Q: A phenylalanine sits on a helix of the target, a thermonuclease family protein from Methylocystaceae, where both helices of a 63-residue minibinder meet it.

The target sequence is: MSIVDGDTIRVDGERIRLRSEGGPIDAPELRKAKCPLELFRAEAARDRLKALMAPNDFSIDRHGADRYGRTVAVIYAEGRDVGAILVREGHAKPWPTLRRADRPTWCSYDY

The starting binder is: NNANPGESPRERLRRLLMESLQSEFEAYKRVLARADPDDPESRATLRQILRIVRRDGEALAAV

How do they fit together?

A: That residue is the target's Phe40. Binder helix 1 runs past it and along a charged stretch that includes the target's Glu43, Asp47 and Arg48, while helix 2 covers the target's Pro36, Leu37 and Tyr109. All structures here are predicted, and every binding outcome is inferred from them without measurement.

Q: The starting binder is the working design for the first trial. What does Ile52 to Asn do?

A: The variant is predicted to bind much more weakly. Ile52, on helix 2, rests against the target's Phe40 and Tyr109, and with Asn the binder cannot be placed reliably. A polar amide is probably a poor replacement for hydrocarbon beside these aromatic rings.

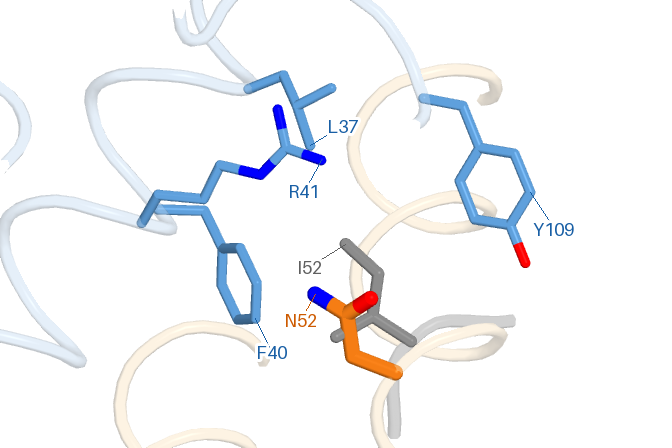
Ile52 to Asn, laid onto the earlier pose, with the old side chain gray, the new one orange and the target's Leu37, Phe40, Arg41 and Tyr109 blue. Only one of the repeated predictions is pictured each time, with dashes for its possible hydrogen bonds; some don't hold up in repeat predictions, and the text doesn't count them.

Q: What about Leu16 to Val, on helix 1?

A: Predicted affinity decreases. Leu16 makes a backbone hydrogen bond to the target's Arg48, whereas Val lies against the target's Ala51 in a shifted pose. Binder Arg12 also loses contact with target Arg80, and binder Ser20 stops packing against target Glu89, so the cost may come from the shift as a whole.

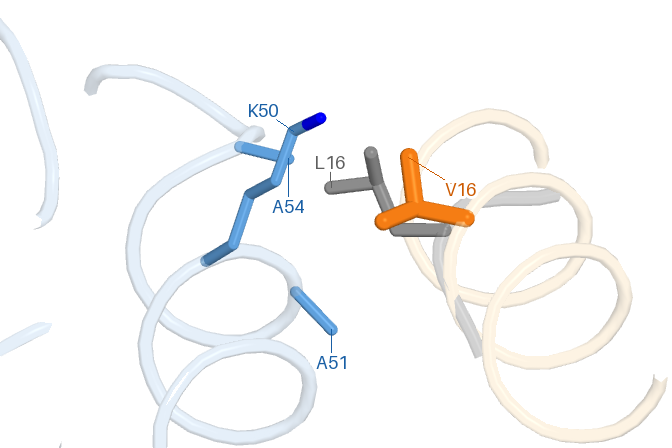
Leu16 to Val near the target's Lys50, Ala51 and Ala54, with the old binder laid onto the new pose.

Q: And Ile49 to Leu, on helix 2?

A: Predicted binding is far weaker. Ile49 sits against the target's Phe40, and the Leu variant has no dependable pose. The two side chains are equal in size and similarly hydrophobic, which suggests that the position of the branch matters.

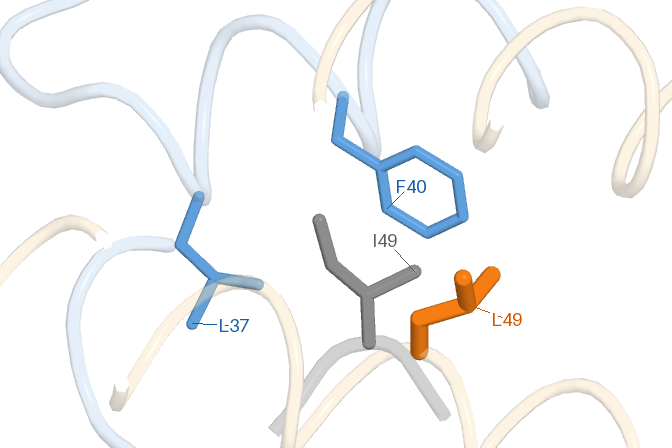
Ile49 to Leu beside the target's Leu37 and Phe40.

Q: How does Ser20 to Arg fare, on helix 1?

A: It is predicted to bind much worse. Ser20 tucks against the target's Glu89 and hydrogen-bonds to its His91. With Arg the binder's placement becomes uncertain, perhaps because so long a side chain cannot reproduce that close hydroxyl contact.

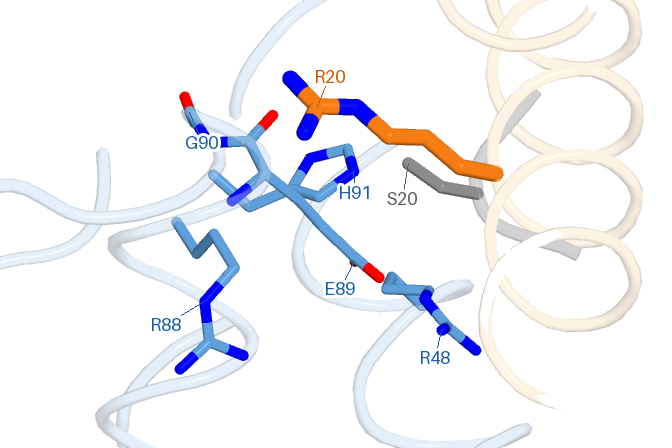
Ser20 to Arg, overlaid on the earlier pose, near the target's Arg48, Glu89 and His91.

Q: What happens with Gln48 to Trp, on helix 2?

A: Predicted affinity decreases sharply. Gln48 lies against the target's Leu37, and no convincing complex emerges with Trp. Although leucine can be a good neighbor for an aromatic ring, the rigid indole may be too bulky for this space.

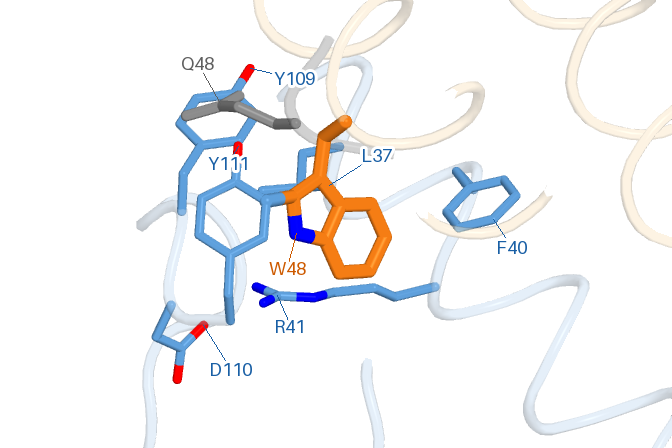
Gln48 to Trp with target residues including Leu37, Phe40, Arg41 and Tyr109.

Q: What does Ile49 to Lys give?

A: This variant is predicted to bind more weakly. The contact with the target's Phe40 disappears, and the binder takes a different pose in which Lys has no lasting partner. Together with Leu, this points to a preference for isoleucine's shape, though the contacts do not explain why Lys costs less.

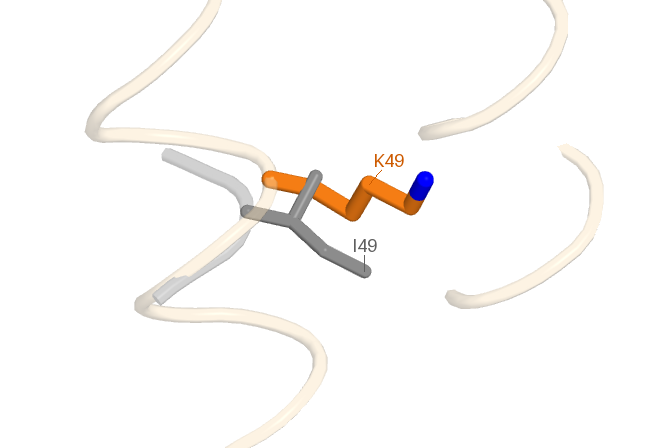
Ile49 to Lys, with the old binder laid onto the new pose and no target residue near enough to draw.

Q: And Thr45 to Trp, also on helix 2?

A: Predicted binding is much weaker. Thr45 meets the target's Pro36, and the Trp variant cannot be positioned with confidence. A compact side chain probably lets the helix approach the proline more closely than a large ring allows.

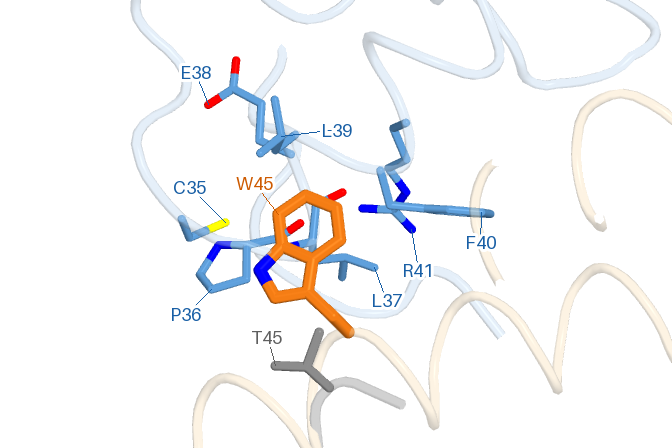
Thr45 to Trp, overlaid on the earlier pose, beside the target's Cys35 through Arg41.

Q: Back on helix 1, what about Ala27 to Asn?

A: The binder is predicted to bind far worse. The methyl group of Ala27 nestles among the target's Phe40, Glu43 and Ala44, and Asn leaves the pose unresolved. The likely reason is that closely packed helices have little room for a larger, polar group.

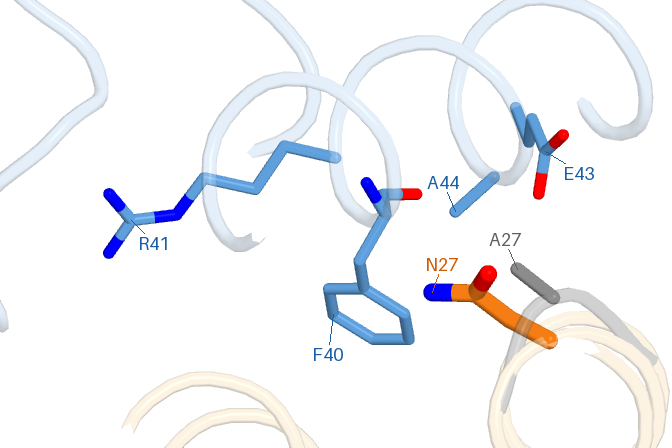
Ala27 to Asn, overlaid on the earlier pose, with the target's Phe40, Arg41, Glu43 and Ala44.

Q: What about its neighbor, Tyr28 to Ala?

A: Predicted affinity increases, and Ala28 joins the working design. Both Tyr and Ala only graze the target's Phe40, so the contacts do not explain the gain. Alanine favors helices and might steady this one.

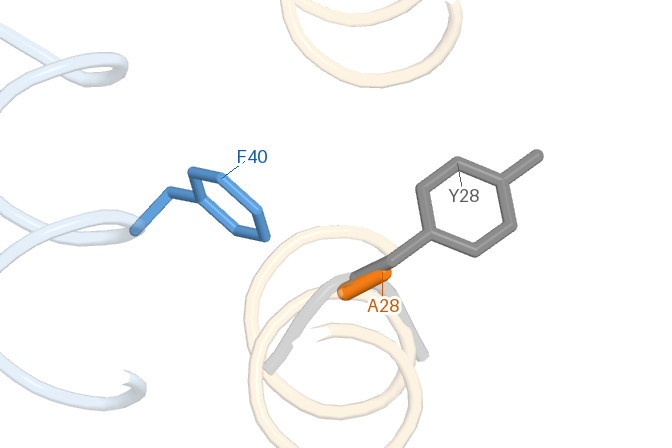
Tyr28 to Ala near the target's Phe40.

Q: The next trial pairs Arg34 to Asn on helix 1 with Val53 to Ala on helix 2. What is the result?

A: The pair is predicted to bind much more weakly. Arg34 lies along the target's Leu39 and forms a salt bridge with its Glu43, while Val53 just brushes the target's Phe40. The variant has no reliable pose. Losing the salt bridge is a plausible cause, but neither substitution is tested alone.

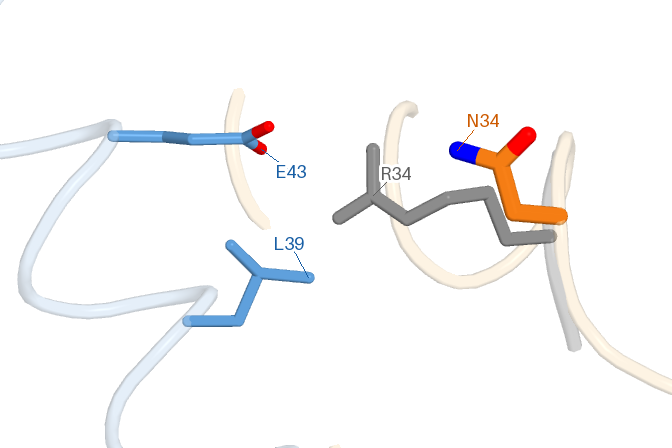
Arg34 to Asn, overlaid on the earlier pose, with the target's Leu39 and Glu43.

Q: How does Thr45 to Met compare with the working design?

A: Predicted affinity decreases greatly. The packing of Thr45 against the target's Pro36 gives way to an uncertain placement. Flexible Met and rigid Trp both fare badly, so the position seems to suit a short side chain.

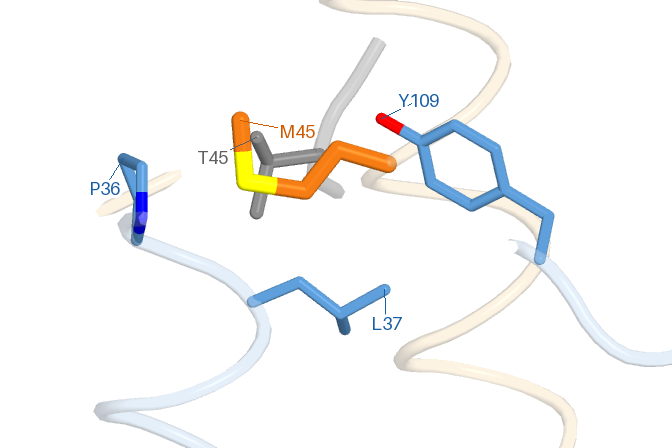
Thr45 to Met with the target's Pro36, Leu37 and Tyr109.

Q: And Asn1 to Gln, in the binder's opening loop?

A: Predicted binding is essentially unchanged, so Asn stays. It only skims the target's Asp57, Glu78 and Gly79, and Gln makes no consistent contact. Binder Ala3 leaves target Glu78, and binder Arg30 comes near the like-charged target Arg46. This end of the chain appears to contribute little.

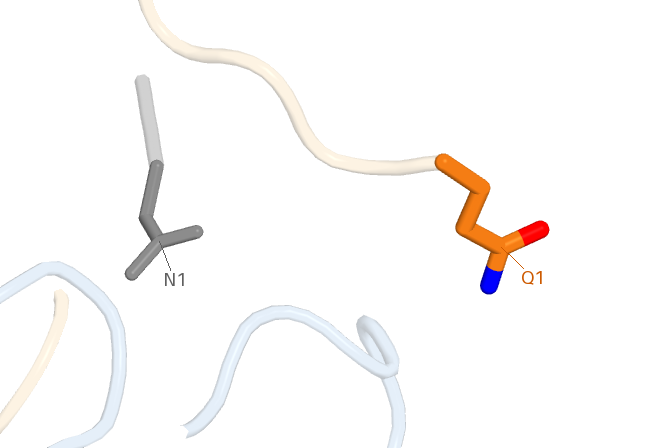
Asn1 to Gln, with the old binder laid onto the new pose and no target residue near enough to draw.

Q: What does Glu24 to Arg do, on helix 1?

A: The variant is predicted to bind more tightly and becomes the working design. Just before this substitution, Glu24 packs only against the target's His91. Arg keeps that contact, lies across the target's Phe40 and Ala44, and hydrogen-bonds to the backbone of its Glu89 and Gly90. Binder Gln48 also gains contact with target Tyr109. Arginine probably suits the spot because its long stem covers nonpolar surface while its tip reaches backbone carbonyls.

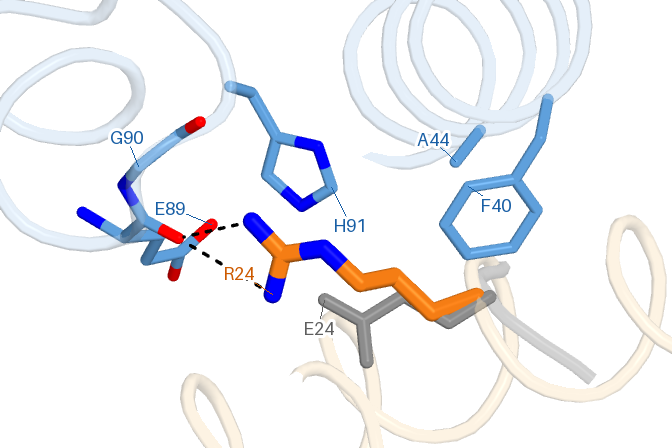
Glu24 to Arg among the target's Phe40, Ala44, Glu89, Gly90 and His91.

Q: Next to it, what about Ser23 to Ala?

A: Predicted affinity stays about level, and the working design keeps Ser. Ala gives up a hydrogen bond to the backbone of the target's Ala44 but still rests against its Asp47 and Arg48. A small side chain that fits may matter more here than the hydroxyl.

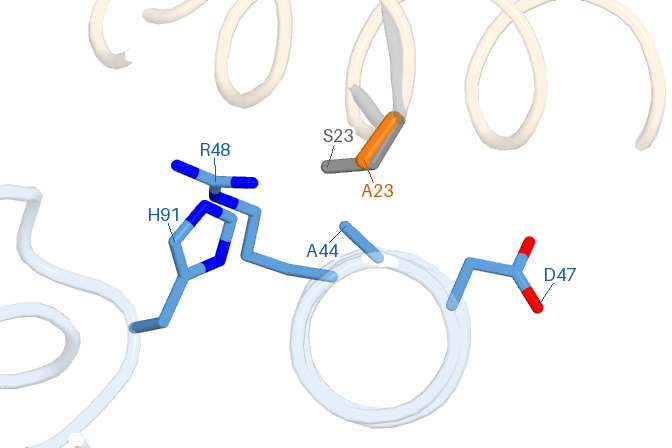
Ser23 to Ala with the target's Ala44, Asp47, Arg48 and His91.

Q: How does Ile52 to Leu fare?

A: It is predicted to bind far more weakly. Where Ile presses against the target's Phe40 and Tyr109, Leu makes only glancing contact with its Leu37, Phe40 and Arg41. Binder Arg24 also trades its hydrogen bond to the target's Gly90 backbone for one to His91. Taken with Asn, this suggests that the position needs isoleucine's shape as well as its hydrophobicity.

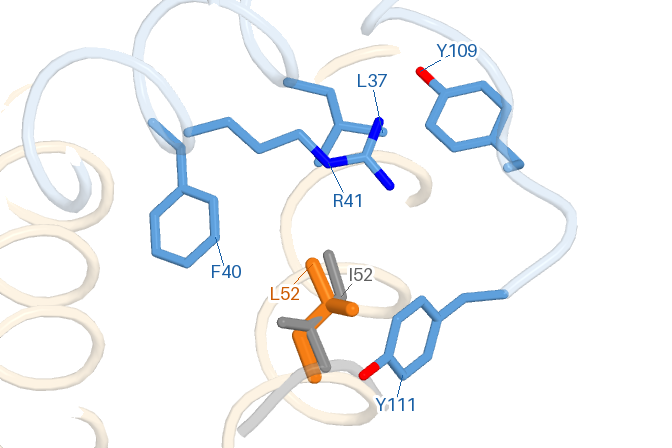
Ile52 to Leu with the target's Leu37, Phe40, Arg41, Tyr109 and Tyr111.

Q: And Arg30 to Gln, on helix 1?

A: Predicted binding is much weaker. Arg30 leans on the target's Glu43 and forms salt bridges with both it and Asp47. With Gln, no trustworthy pose emerges, presumably because a shorter, neutral side chain cannot pair with this acidic patch in the same way.

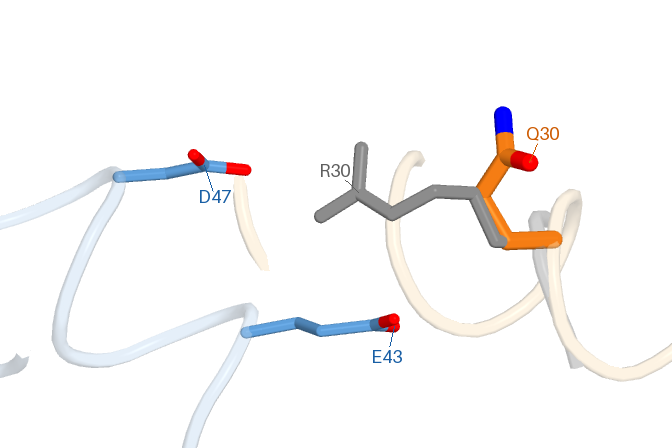
Arg30 to Gln, overlaid on the earlier pose, with the target's Glu43 and Asp47.

Q: What happens with Ser20 to Val?

A: Predicted affinity decreases steeply. Ser fits against the target's Glu89 and hydrogen-bonds to its His91, whereas Val leaves the binder's position in doubt. Val and Arg are both larger than Ser and both lack its hydroxyl, so crowding, the missing bond or both could be responsible.

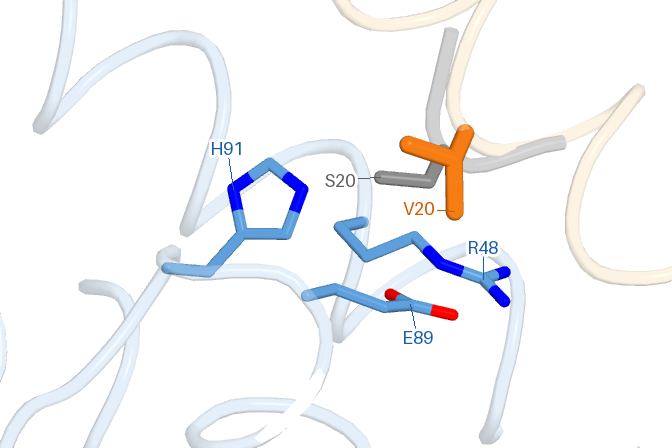
Ser20 to Val, overlaid on the earlier pose, with the target's Arg48, Glu89 and His91.

Q: What about Leu13 to Tyr together with Val31 to Phe, both on helix 1?

A: This variant is predicted to bind better, and both substitutions enter the working design. Position 13 hardly reaches the target's Arg88 as either Leu or Tyr. Val31 packs against the target's Phe40, while Phe31 merely brushes its Pro36, and binder Arg34 picks up packing against target Leu39. These contacts do not clearly account for the gain, and neither substitution can take the credit alone.

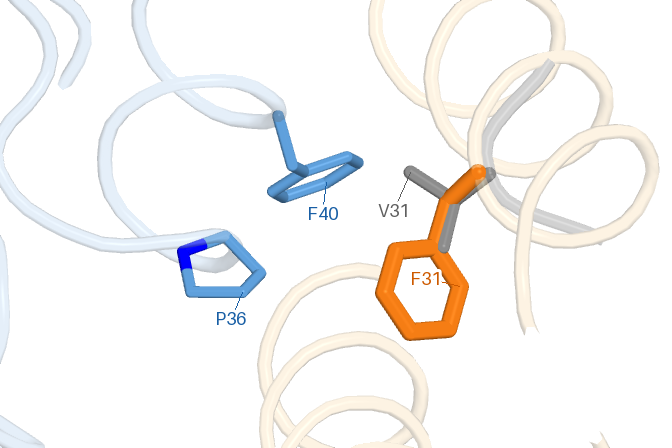
Val31 to Phe with the target's Pro36 and Phe40.

Q: Which design is best overall?

A: The one carrying Leu13 to Tyr, Glu24 to Arg, Tyr28 to Ala and Val31 to Phe, which is predicted to bind much more tightly than the start and has a confidently modelled interface.

Its sequence is: NNANPGESPRERYRRLLMESLQSRFEAAKRFLARADPDDPESRATLRQILRIVRRDGEALAAV

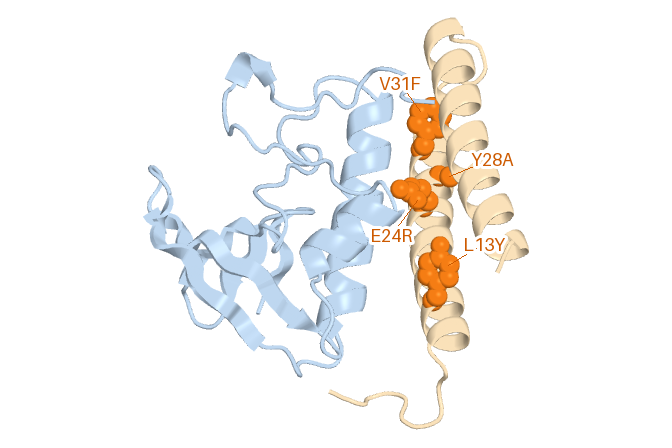
The whole final complex, with the target pale blue, the binder pale orange and the side chains that differ from the start as orange spheres.

Q: What does this target want from a binder?

A: The predictions favor a close nonpolar fit around the target's Phe40, with isoleucine at binder positions 49 and 52 and a small alanine at 27. Beside these, they favor the binder's compact Thr45 against the target's Pro36 and Leu37, and its slender Gln48 against the target's Leu37 and Tyr109.

Along helix 1, they favor well-placed polar groups. Binder Arg24 reaches from the target's Phe40 to the backbone of its Glu89 and Gly90, binder Ser20 bonds to target His91, and binder Arg30 pairs with target Asp47. Binder Arg34 forms a salt bridge with target Glu43, as do binder Glu19 with target Arg48 and binder Arg15 with target Glu78, though no trial isolates their value. At the margin, the predictions prefer Ala28, and Tyr13 and Phe31 as a pair, while binder position 23 accepts either Ser or Ala.

They disfavor larger side chains at binder positions 20, 27, 45 and 48, valine at 16, removing the charge at 30, and polar or charged residues at 49 and 52. At those last two positions, even leucine in place of isoleucine is predicted to weaken binding greatly.